# A nanobody against a DUF3303 domain-containing protein

The target was a DUF3303 domain-containing protein from Cytophagales, possibly a single domain of it.

Target sequence: MDLHTFKQLHQTEQGIRLAQAGHHLADRAEHGCRLQLFAFGDFYAEVWRLVGEERVLFINPFQNPAQLQPWLEAVQLPGEWA

Starting nanobody: EVQLVESGGGVVQPGGSLRLSCAASGFTVGSANMSWVRQAPGKGPEWVSSIRSNTDNTMYADSVKGRFTISRDNSKNTLYLQMNSLRPEDTALYYCAKDLALLRSLGRSSQGTLVTVSS

In silico complex, binder last:
Amino acid sequence: MDLHTFKQLHQTEQGIRLAQAGHHLADRAEHGCRLQLFAFGDFYAEVWRLVGEERVLFINPFQNPAQLQPWLEAVQLPGEWA
Amino acid sequence: EVQLVESGGGVVQPGGSLRLSCAASGFTVGSANMSWVRQAPGKGPEWVSSIRSNTDNTMYADSVKGRFTISRDNSKNTLYLQMNSLRPEDTALYYCAKDLALLRSLGRSSQGTLVTVSS
């Protein structure tokens, strides 16, 4: 399934597809929300929830890796800087 | 096991060029989404470029578009980053990553390759 097709799905179906076939990459917190990042096919999806709630607030699917920048900021890379 | 080894860094003057290499083992670079990520002194990691599995579809951060070129050679199982028109702000440790695995775990034996752009 490509990004265009995924975007046409209702949010409930998007969540089901991510749970069945998504590859969980990371978790992070942002301003009262908890987020999960998935790889799915040739794109990524962020799943947003309010802290303390199981209900999905929204899903942000994207293909441009520039949108991964907030996820990279928590990563610690090995190397001479440390 | 998956291993990535970066090389090709060095000291270069502004406007110069370098080509970075990322030798891979434990998987086929053509079958994975591959990325370059860099980290400048005192800053967090920055996504630089990606190339998608089984295609030549490439993407670049705005800061490097038109100057950097990502490529791969599947016969050598190696990813490349050609860096032209280098600027002082390109000074960083450069890392390659498979499927952005850096988000879940650090690169195994990888220490990155250092690029210093200095007059």
């Amino acid at each position: 399934m490509d990004l265009h097709t995924f975007k046409q799905l209702h949010q409930t179906e998007q969540g089901i597809r991510l749970a069945q076939a998504g590859h969980h990459l990371a978790d992070r917190a942002e301003h009262g929300c908890r987020l999960q990042l998935f790889a799915f096919g040739d794109f990524y999806a962020e799943v947003w929830r309010l802290v303390g709630e199981e209900r999905v607030l929204f899903i942000n699917p994207f293909q441009n890796p520039a949108q991964l920048q907030p996820w990279l900021e928590a990563v610690q890379l090995p190397g001479e800087w440390a | 096991e998956v291993q990535l080894v970066e090389s090709g860094g060095g000291v270069v003057q502004p406007g110069g060029s370098l080509r970075l290499s990322c030798a891979a083992s434990g998987f086929t670079v053509g079958s994975a989404n591959m990325s370059w990520v860099r980290q400048a002194p005192g800053k967090g990691p920055e996504w630089v470029s990606s190339i998608r599995s089984n295609t030549d579809n490439t993407m670049y951060a705005d800061s490097v578009k038109g100057r950097f070129t990502i490529s791969r050679d599947n016969s050598k199982n190696t990813l490349y980053l050609q860096m032209n028109s280098l600027r002082p702000e390109d000074t960083a440790l450069y890392y390659c990553a498979k499927d952005l695995a850096l988000l879940r775990s650090l690169g195994r034996s990888s220490q990155g390759t250092l690029v210093t752009v200095s007059s």

The site on the target included strand residues (L25, A26, L37, A39, Y44), helical residues between P65 and E73, and loops, including V75 to W81. Numbering is sequential along each chain and follows no antibody scheme. Every structure and binding outcome here was computed, not measured. Each variant was built on the working design, the best so far, and compared with it.

## CDR3 and the neighboring loops

The first variant, R104S with L106G, gave a large predicted loss. Binder R104 had rested against target L25, and binder L106 against target L77. No reliable binding pose emerged, perhaps because both supports were removed together.

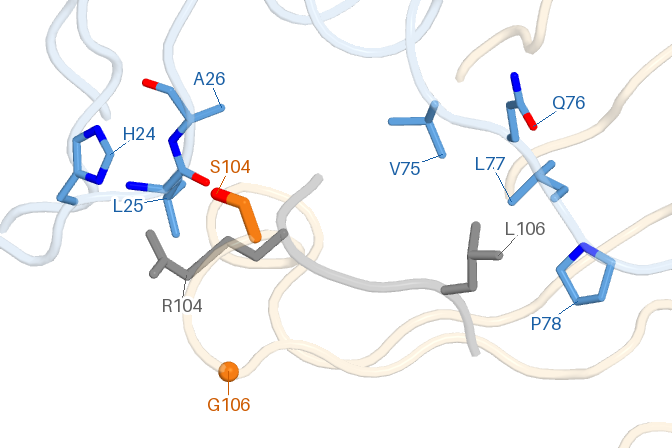
R104S and L106G, overlaid on the earlier pose near target L25 and L77, with old side chains gray, new ones orange and target residues blue. In every panel, a dashed line is a polar contact in that particular model; the text goes by what most predictions agree on, which may be fewer bonds.

N33E with A101M was computed to be favorable and became the working design. Binder E33 gained a hydrogen bond to target Y44, while position 101 had no stable contact before or after. The bond may explain the gain, but neither swap was tested alone.

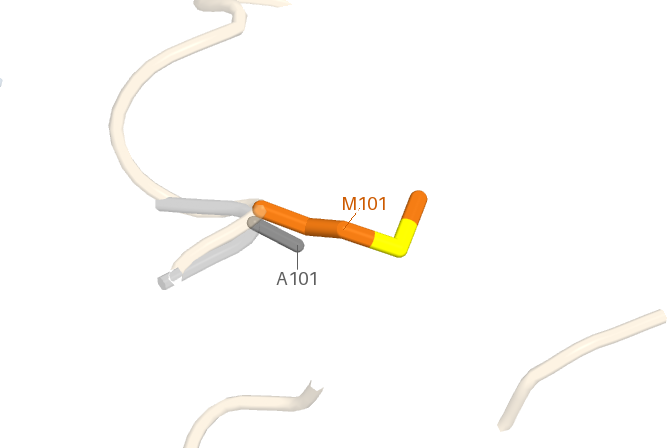
A101M, with no target residue close enough to draw.

M59L with L103F made no predicted difference and was set aside. Binder position 59 kept its contact with target P65. F103 extended leucine's contacts with target W71 and L72 to L37, L68 and V75, while binder R52 lost a hydrogen bond to the target D42 backbone. Broader contact thus brought no net benefit.

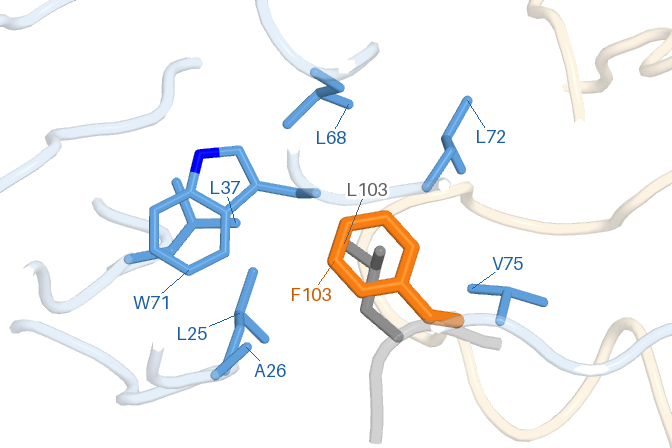
L103F among target L37, L68, W71, L72 and V75.

R104F outperformed the working design in silico and was carried forward. Arginine had hydrogen-bonded to the backbone of target H24, whereas phenylalanine settled against target L25, L37, W71 and V75. This nonpolar patch probably suited an aromatic ring better than a charged group.

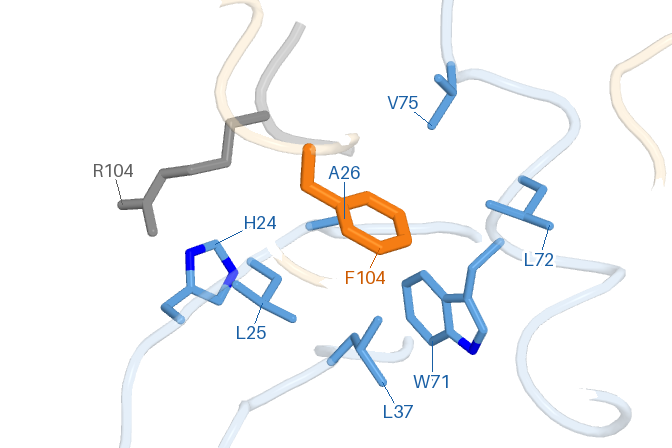
R104F beside target H24, L25, L37, W71 and V75.

With R52T and L103V, the modelled interface deteriorated. Binder position 52 lost a glancing contact with target Q63. Valine sat against target V75, where leucine had grazed L72, V75 and L77, so shorter reach at either position may have mattered.

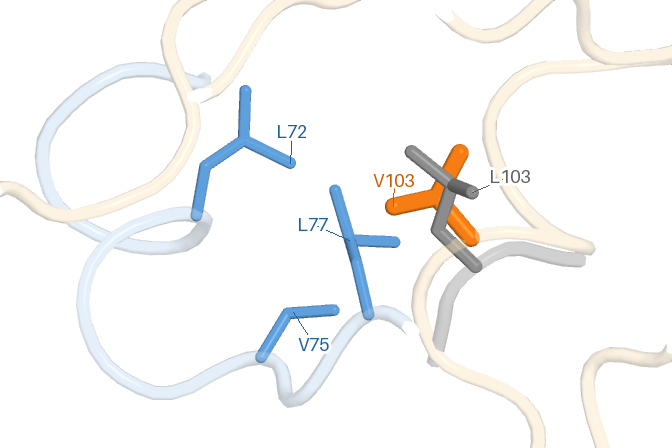
L103V near target L72, V75 and L77.

G30S, M101S and G107A together produced a predicted gain, and all were kept. Binder positions 30 and 107 made no lasting contacts. S101 retained target L25 but gave up methionine's contact with A39 and a backbone hydrogen bond to Y44, while binder R108 gained target P78. These contacts did not clearly explain the improvement.

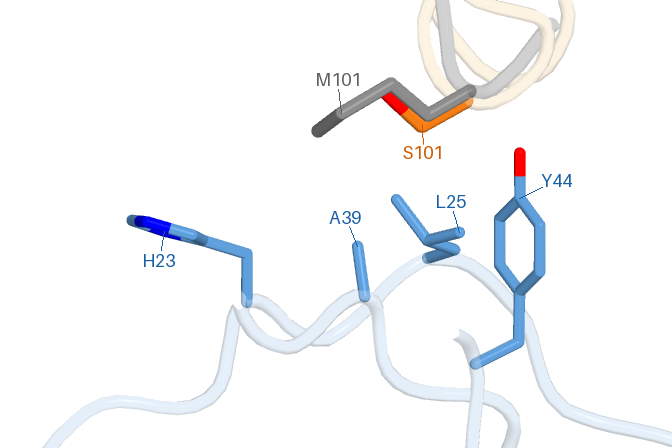
M101S near target L25, A39 and Y44.

## CDR3 against the target's strands and helical residues

V29I, L103D and F104S were computed to be strongly unfavorable. The pose shifted: binder position 104 lost target L25, A26, L37, W71 and V75, and D103 only brushed target L25. Binder position 29 remained without stable contact. Making two nonpolar residues polar was the likely cause.

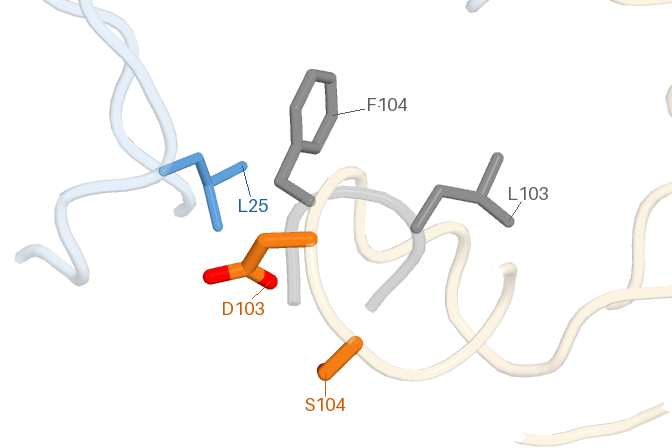
F104S and L103D near target L25, with the old binder overlaid on the new pose.

F104S alone underperformed by a wide margin in silico. Of the ring's contacts, serine kept only a faint one with target L25, and new contacts elsewhere did not compensate. This swap was sufficient for a large loss, presumably because serine could not cover the patch.

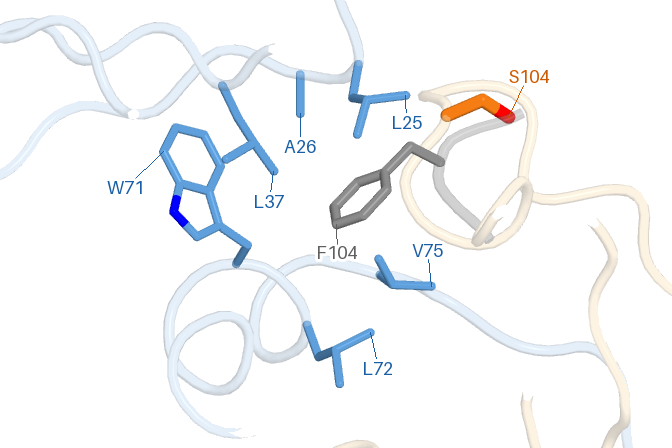
F104S facing target L25, A26, L37, W71 and V75.

L100A with F104Y was predicted to be very harmful. Binder position 100 exchanged target P65 and L68 for Y44. Y104 touched target L25 and hydrogen-bonded to its backbone but left the rest of the patch. Its hydroxyl may have resisted burial, although the smaller A100 could share the blame.

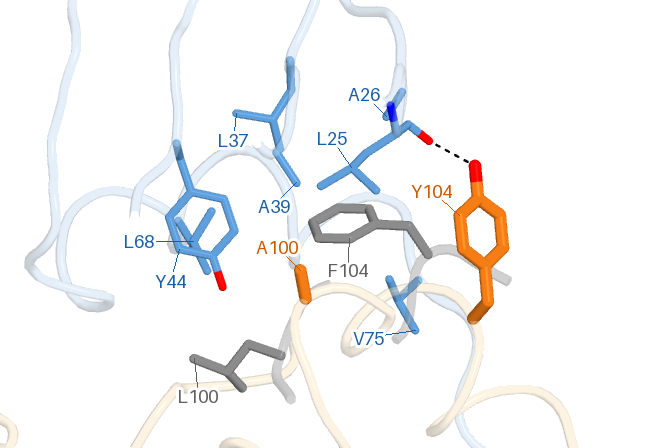
F104Y and L100A with target L25, L37, Y44 and L68.

## Binder residues near the target's loops

R52S was predicted to be harmless but offered no gain and was not kept. Arginine had formed a salt bridge with target D42 and leaned on Q63, and serine did neither. The bridge apparently contributed little, as is common when water competes for charged groups.

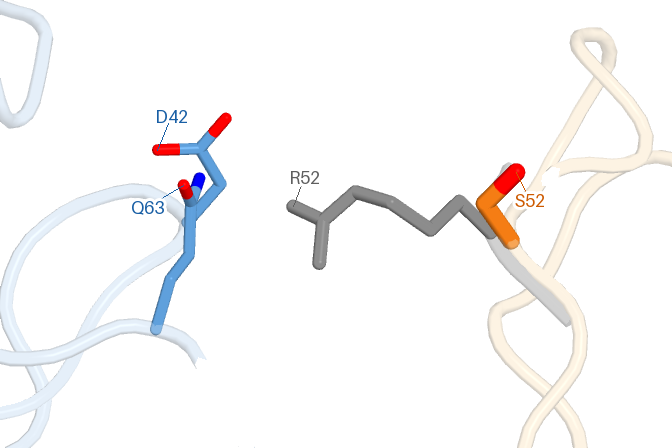
R52S beside target D42 and Q63.

R108I was neutral in silico, leaving the working design unchanged. Isoleucine preserved arginine's contact with target P78 and added L77, so extra nonpolar contact here seemed to offer little.

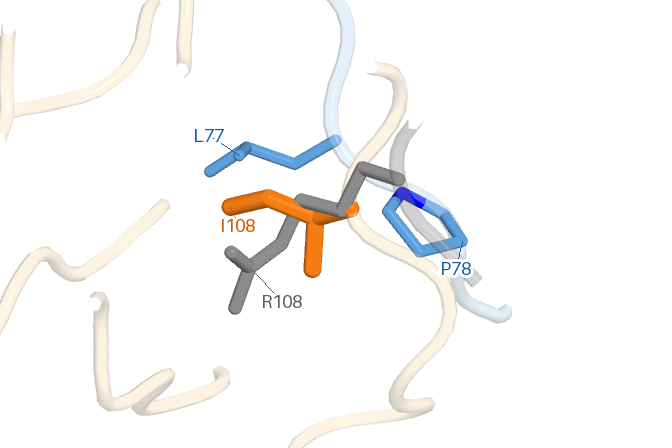
R108I beside target L77 and P78.

L103E caused a large predicted loss. Leucine had only skimmed target L72, V75 and L77, and glutamate found no stable partner. Binder S101 and F104 also both lost target L25, suggesting that a charge beside this nonpolar surface disturbed the neighboring residues.

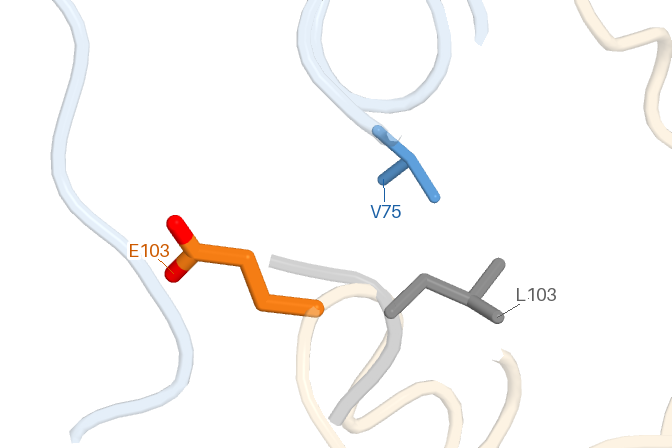
L103E near target V75, with the old binder overlaid on the new pose.

## Along CDR3 and CDR2

With S101D and F104Y, the modelled interface deteriorated sharply. The binder moved, its D101 scarcely reached target L25, its Y104 held no stable contact, and its L100 lost target P65 and L68. Tyrosine was again a suspect, though again not isolated.

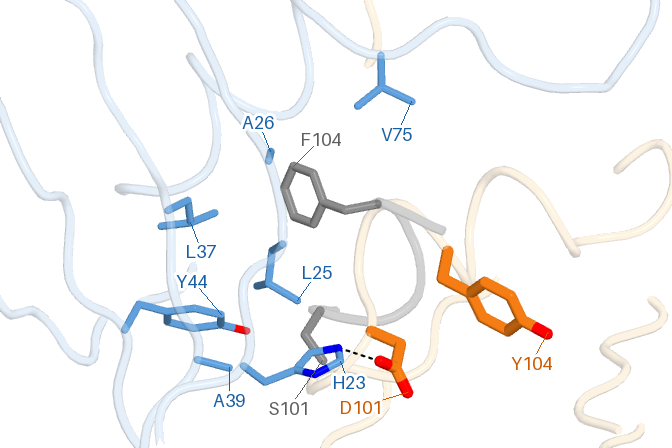
F104Y and S101D near target L25, L37, A39 and Y44.

The combination of L103S, F104S and L106G was computed to be highly unfavorable. No dependable pose was found. Binder L106 had lacked stable contact in the working design, so stripping the nonpolar side chains from 103 and 104 was the simpler explanation.

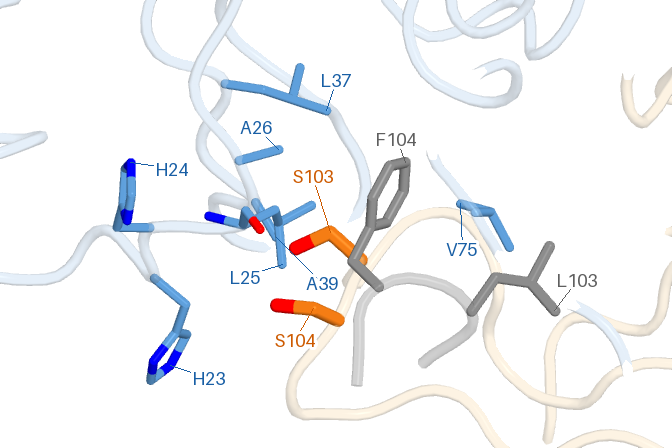
F104S and L103S, overlaid on the earlier pose near target L25, L37 and V75.

R52N, S101R and L106N roughly matched the working design in silico and were not adopted. Binder N52 lost target D42 and Q63, while R101 lay against target L25, A39 and Y44 and hydrogen-bonded to the G41 backbone. Binder position 106 still had no stable partner. These positions seemed tolerant, although gains and losses could have cancelled.

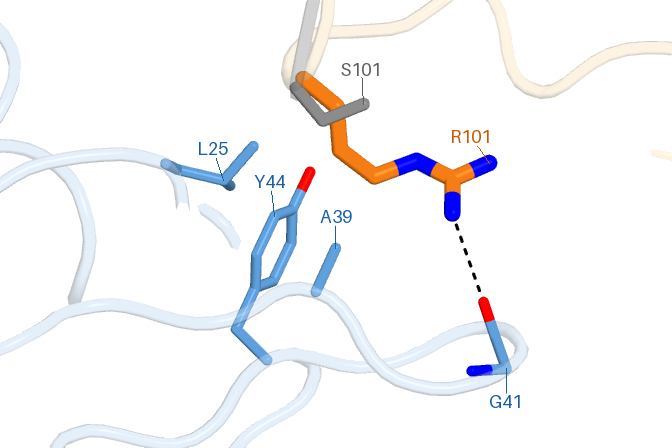
S101R with target L25, A39, G41 and Y44.

R52L with L100P was predicted to be harmful. Binder L52 lost target D42 and Q63, and P100 merely grazed target Y44 and L68 where leucine had pressed on P65 and L68. Since R52 had been dispensable, proline, with its short reach and constrained backbone, was the likelier cause.

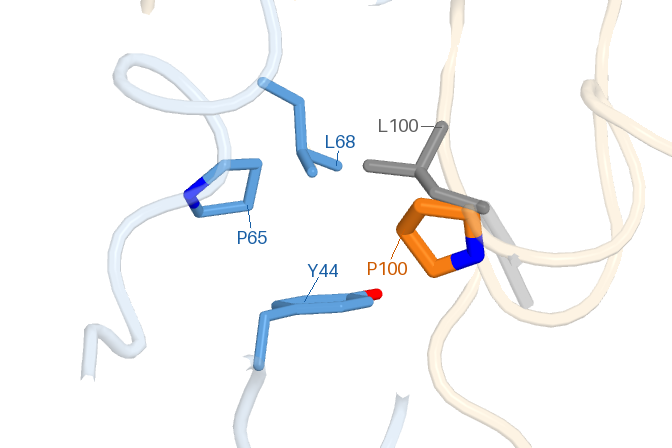
L100P near target Y44, P65 and L68.

Pairing L100N with L103E brought a large predicted loss. Polar groups replaced leucines that had faced target P65 and L68, and L72, V75 and L77, and the complex could not be modelled reliably. L103E had been very costly alone, so the share due to L100N remained unknown.

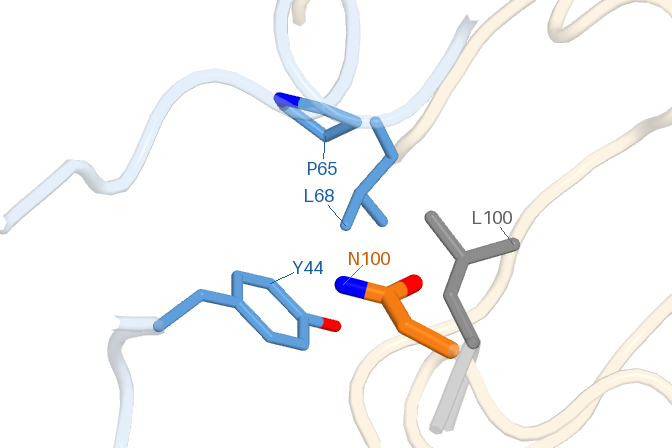
L100N, overlaid on the earlier pose near target Y44, P65 and L68.

S50T, R52Y and R108T left the prediction about level and were not retained. Binder T50 brushed target P65, as serine had. Y52 traded the salt bridge for light contact with target Q63 and P65, and T108 loosened the contact with target P78. None of the original contacts appeared essential.

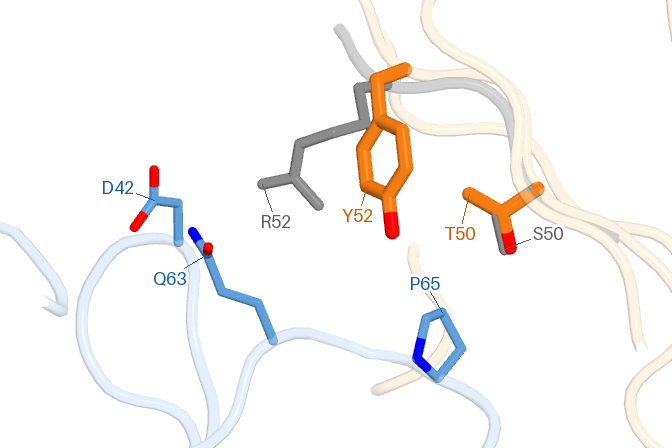
R52Y and S50T near target D42, Q63 and P65.

F104L underperformed in silico, though less severely than F104S. Leucine kept target W71 and gained L68 and L72, but lost L25, A26, L37 and V75. Nonpolar character probably preserved part of the benefit, while the larger ring better spanned the strands and helical residues.

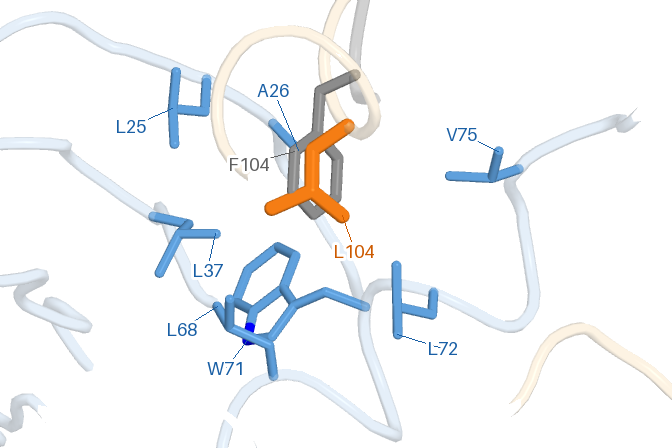
F104L among target L25, L37, L68, W71 and L72.

## The whole interface

The best design carried G30S, N33E, A101S (by way of methionine), R104F and G107A. It far outperformed the starting nanobody in silico, and its interface was predicted with confidence.

Final sequence: EVQLVESGGGVVQPGGSLRLSCAASGFTVSSAEMSWVRQAPGKGPEWVSSIRSNTDNTMYADSVKGRFTISRDNSKNTLYLQMNSLRPEDTALYYCAKDLSLLFSLARSSQGTLVTVSS

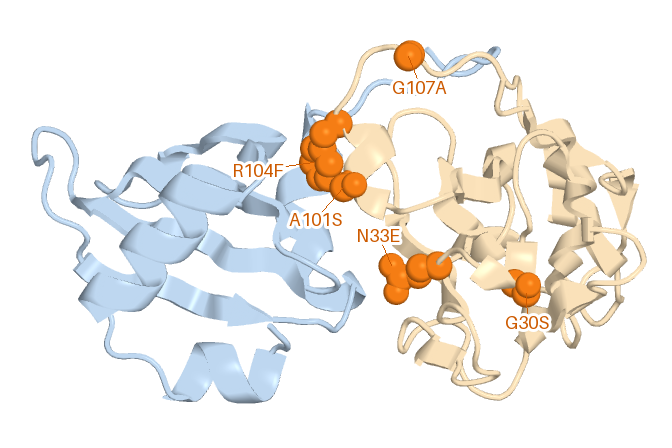
The final complex, with the target pale blue, the binder pale orange and side chains that differ from the start as orange spheres.

Above all, the predictions favored phenylalanine at binder position 104, against target L25, A26, L37, W71 and V75. They also favored a large nonpolar residue at 103, despite its light contacts, and probably leucine at 100, which was never changed alone. Binder positions 52 and 108 tolerated varied side chains, and serine sufficed at 101.

The framework supplied further modelled contacts that no swap tested. Binder P45 and W47 met the target's helical region and made backbone hydrogen bonds to Q69, while binder P41, L93, Y95 and L114 covered the target loop from L77 to W81.

The predictions argued most clearly against serine at binder position 104 and negative charge at 103, and more moderately against leucine at 104. Combined swaps also cautioned against tyrosine at 104 and alanine or proline at 100. Keeping this part of CDR3 bulky and nonpolar appeared to matter more for predicted binding than keeping a salt bridge or adding contacts elsewhere.